# Designing a minibinder against the chaperone Skp

The target is the molecular chaperone Skp from a gill symbiont of Solemya velesiana. Skp proteins are known for shielding unfolded outer membrane proteins in the bacterial periplasm.

Target sequence: MKKTAIILLAGLLGFCGTVLSEELRIGVVNINYLLAKSPQNNAASKKLDAEFKSRNNDLVGKQKKLKTLEEKLERDSAVMSADEAKRLEQDIRSRKRQLKNSRDEFREDLNLRRSEETNKLLKYISEVINQVAEERKLDLVLSNVPGVVYASKRLDITEDVLDKLNAQATSGGSK

Starting design, a minibinder of 68 residues: SDDEEKAEEAIKLMKKIVKEYKDDGDDIDESELAPQLFSLLFQVPEEHQDKFVDAIMDAMMEIEEASD

Modelled complex:
Amino acid sequence: MKKTAIILLAGLLGFCGTVLSEELRIGVVNINYLLAKSPQNNAASKKLDAEFKSRNNDLVGKQKKLKTLEEKLERDSAVMSADEAKRLEQDIRSRKRQLKNSRDEFREDLNLRRSEETNKLLKYISEVINQVAEERKLDLVLSNVPGVVYASKRLDITEDVLDKLNAQATSGGSK
Amino acid sequence: SDDEEKAEEAIKLMKKIVKEYKDDGDDIDESELAPQLFSLLFQVPEEHQDKFVDAIMDAMMEIEEASD
Repeated sequence: MKKTAIILLAGLLGFCGTVLSEELRIGVVNINYLLAKSPQNNAASKKLDAEFKSRNNDLVGKQKKLKTLEEKLERDSAVMSADEAKRLEQDIRSRKRQLKNSRDEFREDLNLRRSEETNKLLKYISEVINQVAEERKLDLVLSNVPGVVYASKRLDITEDVLDKLNAQATSGGSK
Repeated sequence: SDDEEKAEEAIKLMKKIVKEYKDDGDDIDESELAPQLFSLLFQVPEEHQDKFVDAIMDAMMEIEEASD
């Protein structure tokens, strides 16, 4: 009599069982910690050092030369002619302006290069976070920012991400 | 204020690194110090960058002078 009712009930029970077995899997990550501790930070830092080393040496040279001229003026001013002292004072003033301009340019370029390297690091860290999230079948990863007041340690994937960043640095995969 | 305190701690660390290099002479590998200074830039909030860049420039110049 009620074979259709039995089939519908069995189908409903199967559907309910499927729905009850799913749970949301969430991770949390401290991006600032990963920026600070990642080996890719060390690589970016070495790159910036290499890029700015020659300009730093030039600044040191300009500063040493300026100091030498200032000491000459202080030491020898009593035995210089007025014209000689005036020319030296004008050379010192010109070199001070050049040094200031070179320092300002270095500051601006370093700020730009730091920002560019930070963006590359964040993009790479995000890709590794995605890899860890996929491996752990996470549905969502939250950054450890002011909006996240509490997360239990079992949700924290920061060290797993750092381990993968370390592993990829030894394989030379960072670009 | 956390950002400002963090910025001050980073500058103090830079000064400490340079002082230890100058005090120890050639015992410390210069190639390890410079990357440490640059790594601090990635930890500094953007609103404090100019202050840190100036401190890094001063630190790099002191390291180069000491290596002469």

The site is helical and draws on two stretches of the target, N32 to K67 and R103 to L121. It mixes hydrophobic side chains, such as L48, F106, L110 and L121, with positively charged ones, such as K64, R103, R107 and R114. The starting binder meets it mainly with helices 2 and 3.

All structures and binding effects described here are computed, and none has been measured. Each variant is built on the working design, meaning the best one so far, and is compared with it.

## Across helices 2 and 3

What happens with F38Y+S39Q in helix 2 together with V53H in helix 3?

Result: The variant ranks about the same, and the starting design remains the working design. The binder shifts on the target. Where its F38 lay against target S45, L48, D49 and L110, Y38 hydrogen-bonds to N56 and touches F106 and L110. Binder Q39 gives up the serine's backbone hydrogen bond with target S45 and only grazes R114. Binder H53 hydrogen-bonds to target R107 and reaches R103 and F106, but loses the valine's contact with L110. Gains and losses may cancel in the new pose.

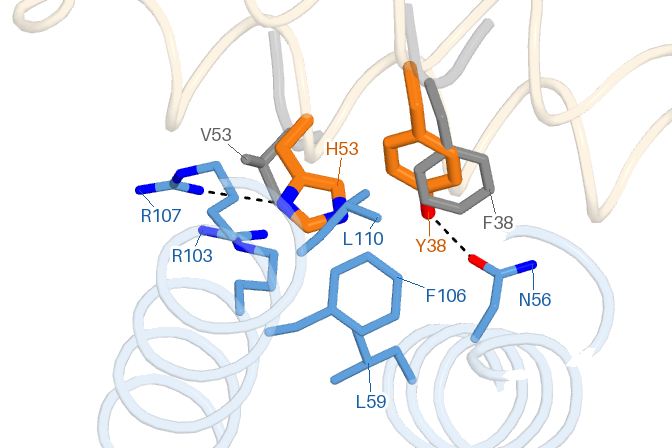
F38Y and V53H near target N56, F106, R107 and L110, with the old binder laid onto the new pose, old side chains in gray, new ones in orange and target residues in blue. These views use one predicted model apiece and draw its polar contacts as dashes; a bond that most other predictions lack is treated as absent in the text.

How does the binder respond to L41D+F42Q in helix 2?

Result: Predicted affinity is lower, and the pair is dropped. In the working design, binder L41 rests on target L110 and R114, while F42 sits among target N41, A44, S45, L48, E117, T118 and L121. The variant cannot be placed reliably, so its contacts are unknown. Burying a charge and an amide in place of two hydrophobic side chains is probably costly, though the blame cannot be divided between them.

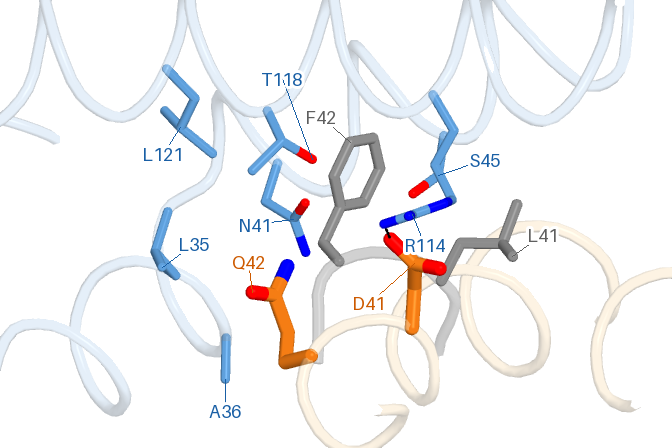
L41D and F42Q with target N41, S45, R114, T118 and L121.

What does V53F+E64K do in helix 3?

Result: This pair is predicted to impair binding and is not kept. Binder V53 had fitted against target R107 and L110, and binder E64 against target V60. No dependable pose emerges for the variant. Phenylalanine may be too bulky for the valine's space, or the new lysine may be unwelcome near the target's own lysines.

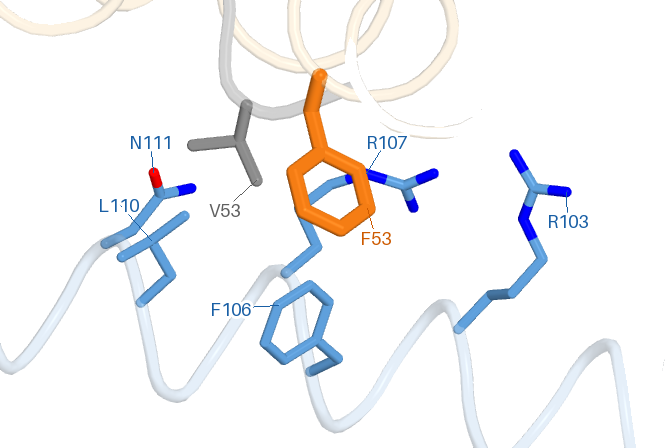
V53F with target R103, F106, R107, L110 and N111.

## Positions 61 and 38, and the loop after helix 1

What is the effect of M61Y, toward the end of helix 3?

Result: Predicted affinity rises, and Y61 enters the working design. The methionine touched target V60 and Q63. Tyrosine keeps both and adds target K64, while binder E65 gains a salt bridge to target K67. A broad ring plausibly suits this surface because it can lie along the carbon stems of glutamine and lysine.

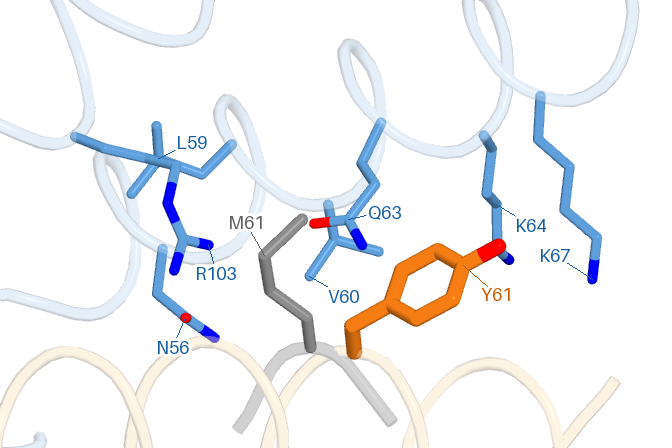
M61Y with target V60, Q63, K64 and K67.

How does F38Y in helix 2 fare on its own?

Result: It ranks better and is carried forward. Binder Y38 has the same neighbors as the phenylalanine: target S45, L48, D49 and L110. Elsewhere, binder E32 forms a salt bridge with target K46. A hydroxyl may suit the polar edge of this patch, but it makes no identified hydrogen bond, so the contacts do not fully explain the gain. The earlier variant containing Y38 had two other edits and a different pose, which shows how hard it is to judge one edit from a group.

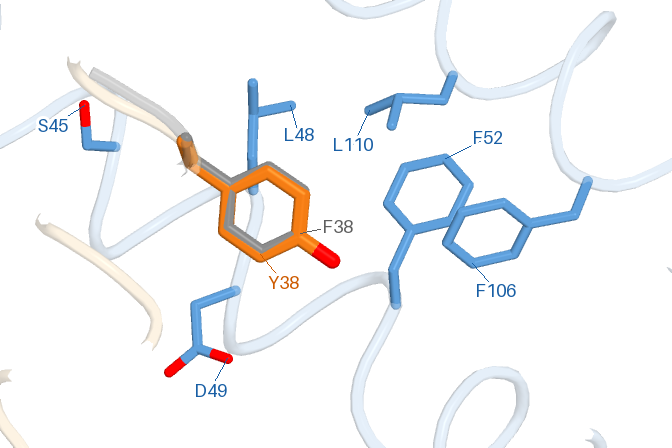
F38Y with target S45, L48, D49, F52 and L110.

What follows from G25P, in the loop between helices 1 and 2?

Result: The edit is predicted to improve binding and joins the working design. Neither glycine nor proline makes lasting contact with the target. Farther off, binder Y61 settles against target V60, while the binder's E32 loses its salt bridge and its P35 loses contact with target S45. These shifts offer no clear explanation. Proline restricts the backbone far more than glycine, so it may help by stiffening the loop.

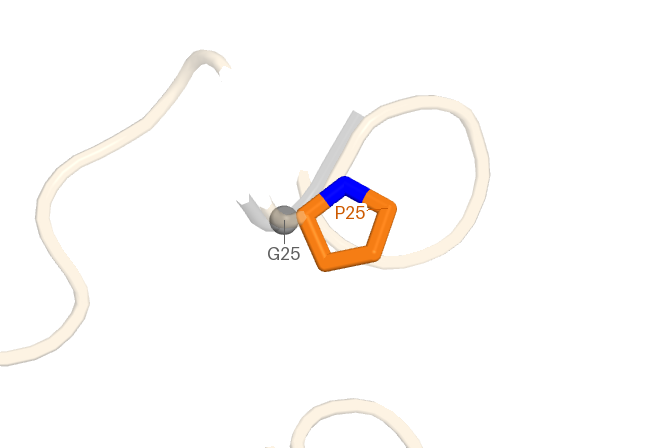
G25P, with no target residue near enough to be drawn.

## Position 42 and the first half of helix 3

What does F42L do in helix 2?

Result: Predicted affinity falls sharply, so the working design keeps F42. At this stage the binder's ring contacts target N41, A44, E117, T118 and L121. With leucine, no trustworthy pose is found. Leucine is also hydrophobic but is smaller, and this version of the binder may depend on the ring to hold its place.

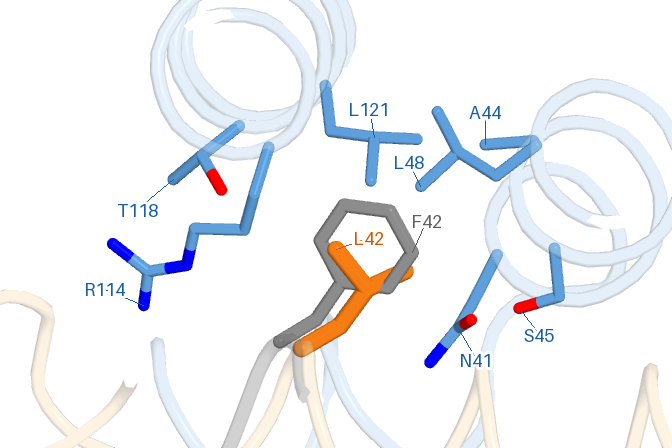
F42L laid onto the earlier design's pose, with target N41, A44, L48, T118 and L121.

How does Q49A+V53I+M57I in helix 3 compare?

Result: Predicted affinity is higher, and all three edits are adopted. Binder A49 still touches target R114, as the glutamine did. I53 retains the valine's contacts with target F106, R107 and L110 and adds N111. I57 takes over the methionine's place against target L59, R103 and F106.

Helix 2 adjusts as well. Binder S39 gains a hydrogen bond to target N41, and binder F42 trades target N41 and T118 for S45. Binder P35 regains target S45, while Y61 leaves target V60. The compact isoleucines may fit the hydrophobic surface around target F106 more snugly, but no single edit can take the credit.

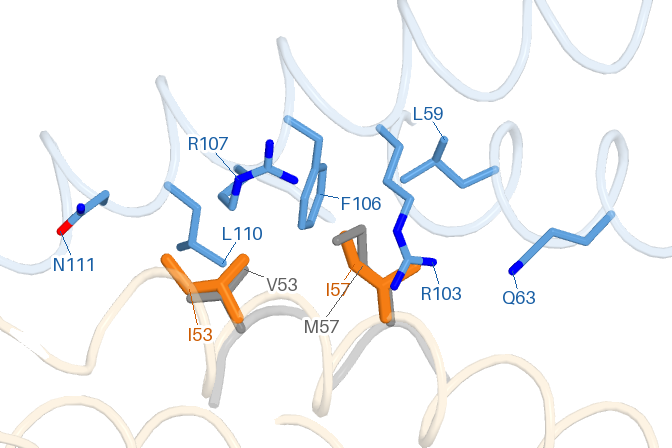
V53I and M57I with target L59, R103, F106, R107, L110 and N111.

Does D50E, in helix 3, change the picture?

Result: Predicted affinity is essentially unchanged, and D50 stays. The binder's aspartate touches target R107 and hydrogen-bonds to N111. Glutamate, one carbon longer, keeps the first contact and loses the second. That hydrogen bond therefore seems dispensable, at least when the negative charge remains.

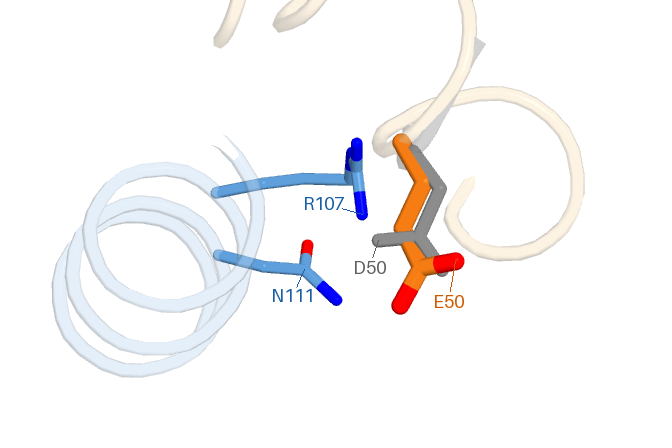
D50E with target R107 and N111.

## Helix 2 and the edges of the interface

What comes of S39H in helix 2?

Result: The ranking holds about level, so the serine is retained. Binder S39 hydrogen-bonds to target N41 and makes a backbone hydrogen bond with S45. Histidine preserves both and adds hydrogen bonds to target N42 and the backbone of A36. Binder F42 also recovers target N41 and T118. The extra contacts bring no predicted benefit, perhaps because these polar groups do equally well bonding to water.

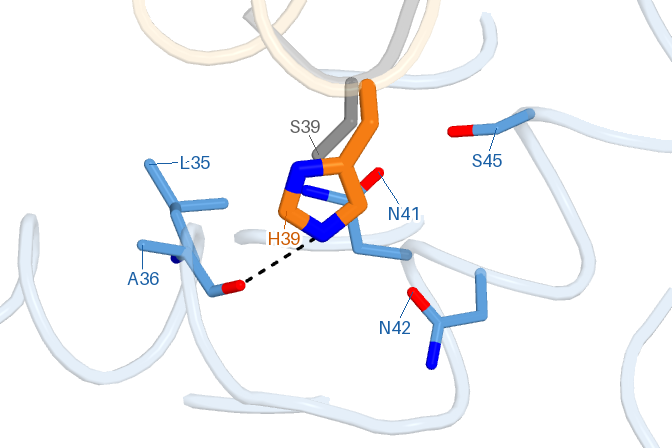
S39H with target A36, N41, N42 and S45.

How does L41Q+V44Y+Y61H fare, spanning helix 2, the next loop and helix 3?

Result: It ranks far worse and is discarded. Beforehand, binder L41 lay on target L110 and R114, V44 just brushed R114, and Y61 covered Q63 and K64. The variant's placement is too uncertain to give contacts. Any of the three edits could be responsible, although this is the second losing variant to put a polar residue at binder position 41, which suggests that leucine is useful there.

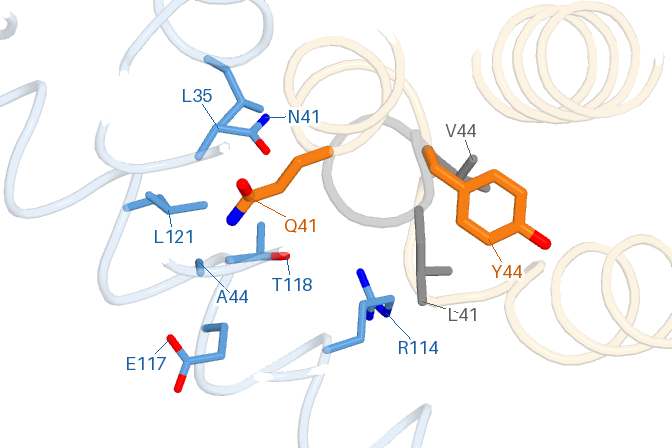
L41Q and V44Y laid onto the earlier design's pose, with target A44, R114, E117, T118 and L121.

What about S39D in helix 2 plus D58Y in helix 3?

Result: Predicted affinity falls, and neither edit is taken up. Binder D39 hydrogen-bonds to target S45 but lacks the serine's bond to N41. Binder D58 had a salt bridge with target R103, whereas Y58 finds no stable partner. The binder's I57 also loses target L59, and its E65 loses K67. Giving up charge pairs with this positive surface is a plausible cause, but the change at 39 may contribute.

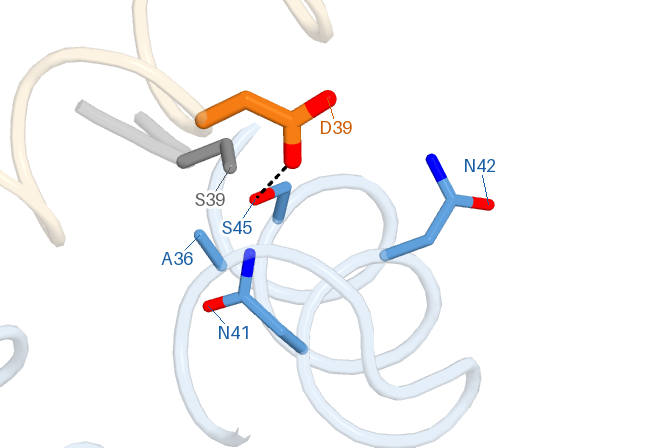
S39D with target A36, N41, N42 and S45.

What happens with K6L+K16D in helix 1 and E46Q at the start of helix 3?

Result: There is little difference in predicted affinity, and the working design stands. Binder position 6 only skims target N32 as either lysine or leucine, and position 16 has no consistent contact in either form. Binder E46 hardly met target R114, while Q46 hydrogen-bonds to N111, R114 and S115. Once again, added hydrogen bonds at the rim come without an overall gain.

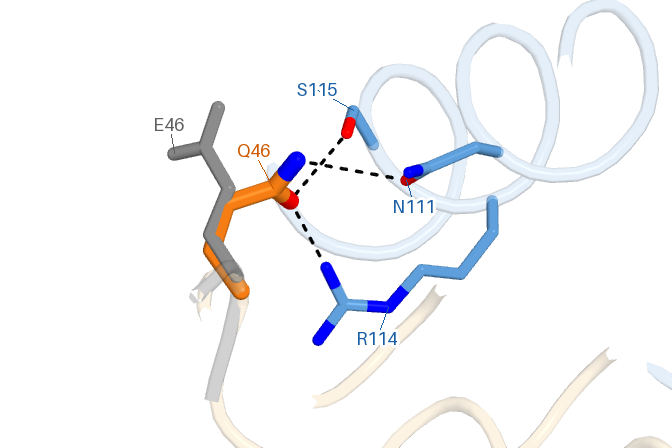
E46Q with target N111, R114 and S115.

What is the effect of P35Y+S39N in helix 2 combined with E65D in helix 3?

Result: The combination is predicted to impair binding severely and is left behind. Binder P35 sat against target S45, K46 and D49. Tyrosine loses D49 and hydrogen-bonds to target N42. Binder N39 bonds to target S45 but not N41, and the shorter D65 no longer forms a salt bridge with target K67. Binder F42 gains target N41 and loses R114. Replacing proline may disturb how helix 2 seats, though the three effects cannot be separated.

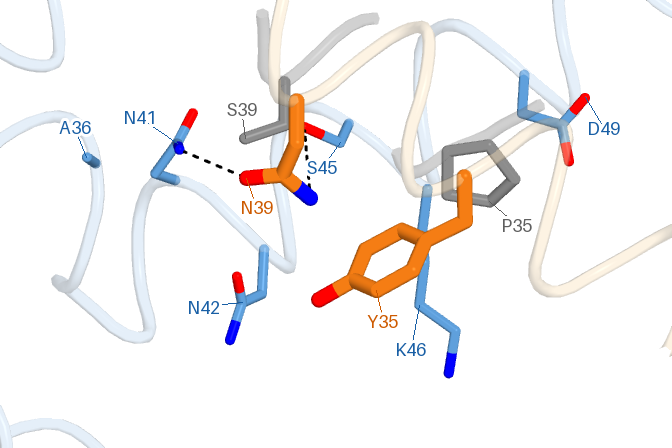
P35Y and S39N with target N41, N42, S45, K46 and D49.

## Positions 61, 42 and 55

How does Y61F, late in helix 3, compare?

Result: It ranks roughly even with the working design, which keeps Y61. Both binder rings lie against target Q63 and K64, and phenylalanine also touches K67. Since removing the hydroxyl makes little difference, the ring is probably the useful part.

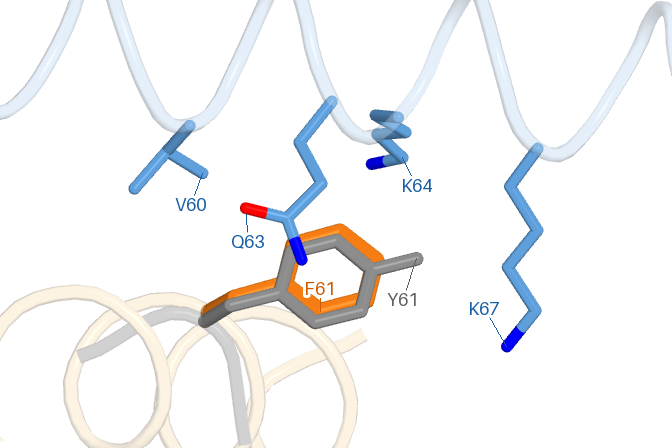
Y61F with target V60, Q63, K64 and K67.

What does F42L in helix 2 do alongside A55K in helix 3?

Result: Predicted affinity rises, and both edits go into the working design. Binder L42 keeps all of the phenylalanine's current neighbors, target A44, S45, L48, R114, E117 and L121, and adds a backbone hydrogen bond with T118. Binder position 55 has no persistent target contact as alanine or lysine. Binder K6 now hydrogen-bonds to target N32, and the backbone hydrogen bond with target S45 passes from binder S39 to P35.

F42L alone was strongly unfavorable earlier, but that was before Q49A+V53I+M57I, after which F42 sat somewhat differently. Those edits, A55K or both may let leucine fit. The comparison cannot tell which.

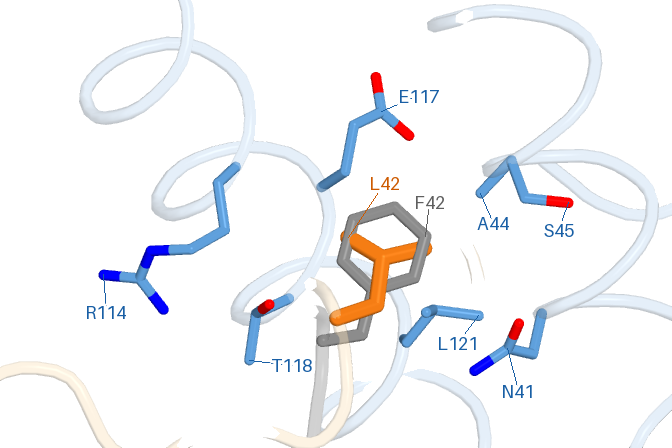
F42L with target A44, S45, R114, E117, T118 and L121.

## The final design

The best design overall carries G25P+F38Y+F42L+Q49A+V53I+A55K+M57I+M61Y. It ranks far better than the start, and its interface is predicted with confidence.

Final sequence: SDDEEKAEEAIKLMKKIVKEYKDDPDDIDESELAPQLYSLLLQVPEEHADKFIDKIIDAMYEIEEASD

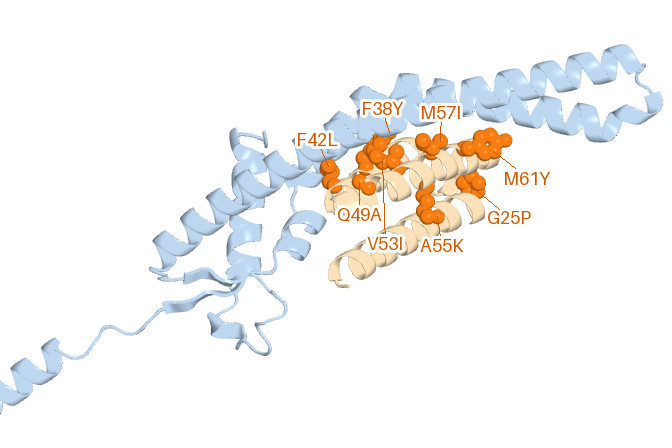
The whole final complex, with the target in pale blue, the binder in pale orange and side chains that differ from the start as orange spheres.

## What this target wants from a binder

The predictions favor a hydrophobic center built from two binder helices. Helix 2 supplies tyrosine at 38 against target L48 and L110, leucine at 41 against L110 and R114, and a hydrophobic residue at 42 against A44, L48 and L121. The choice between leucine and phenylalanine at 42 depends on the rest of the binder. Helix 3 supplies branched aliphatic side chains at 53 and 57, around target F106, and an aromatic ring at 61, along target Q63 and K64.

Around this center, the favored models pair binder acids with target positive charges: D54 with R103 and R107, D58 with R103, and D68 with K64. Away from the interface, proline is preferred to glycine at binder position 25.

The predictions argue against polar replacements at binder 41 and 42, a bulky ring at 35 or 53, and removing the acid at 58, although each warning comes from combined edits. They give little reason to pursue extra rim hydrogen bonds from binder positions 39 and 46.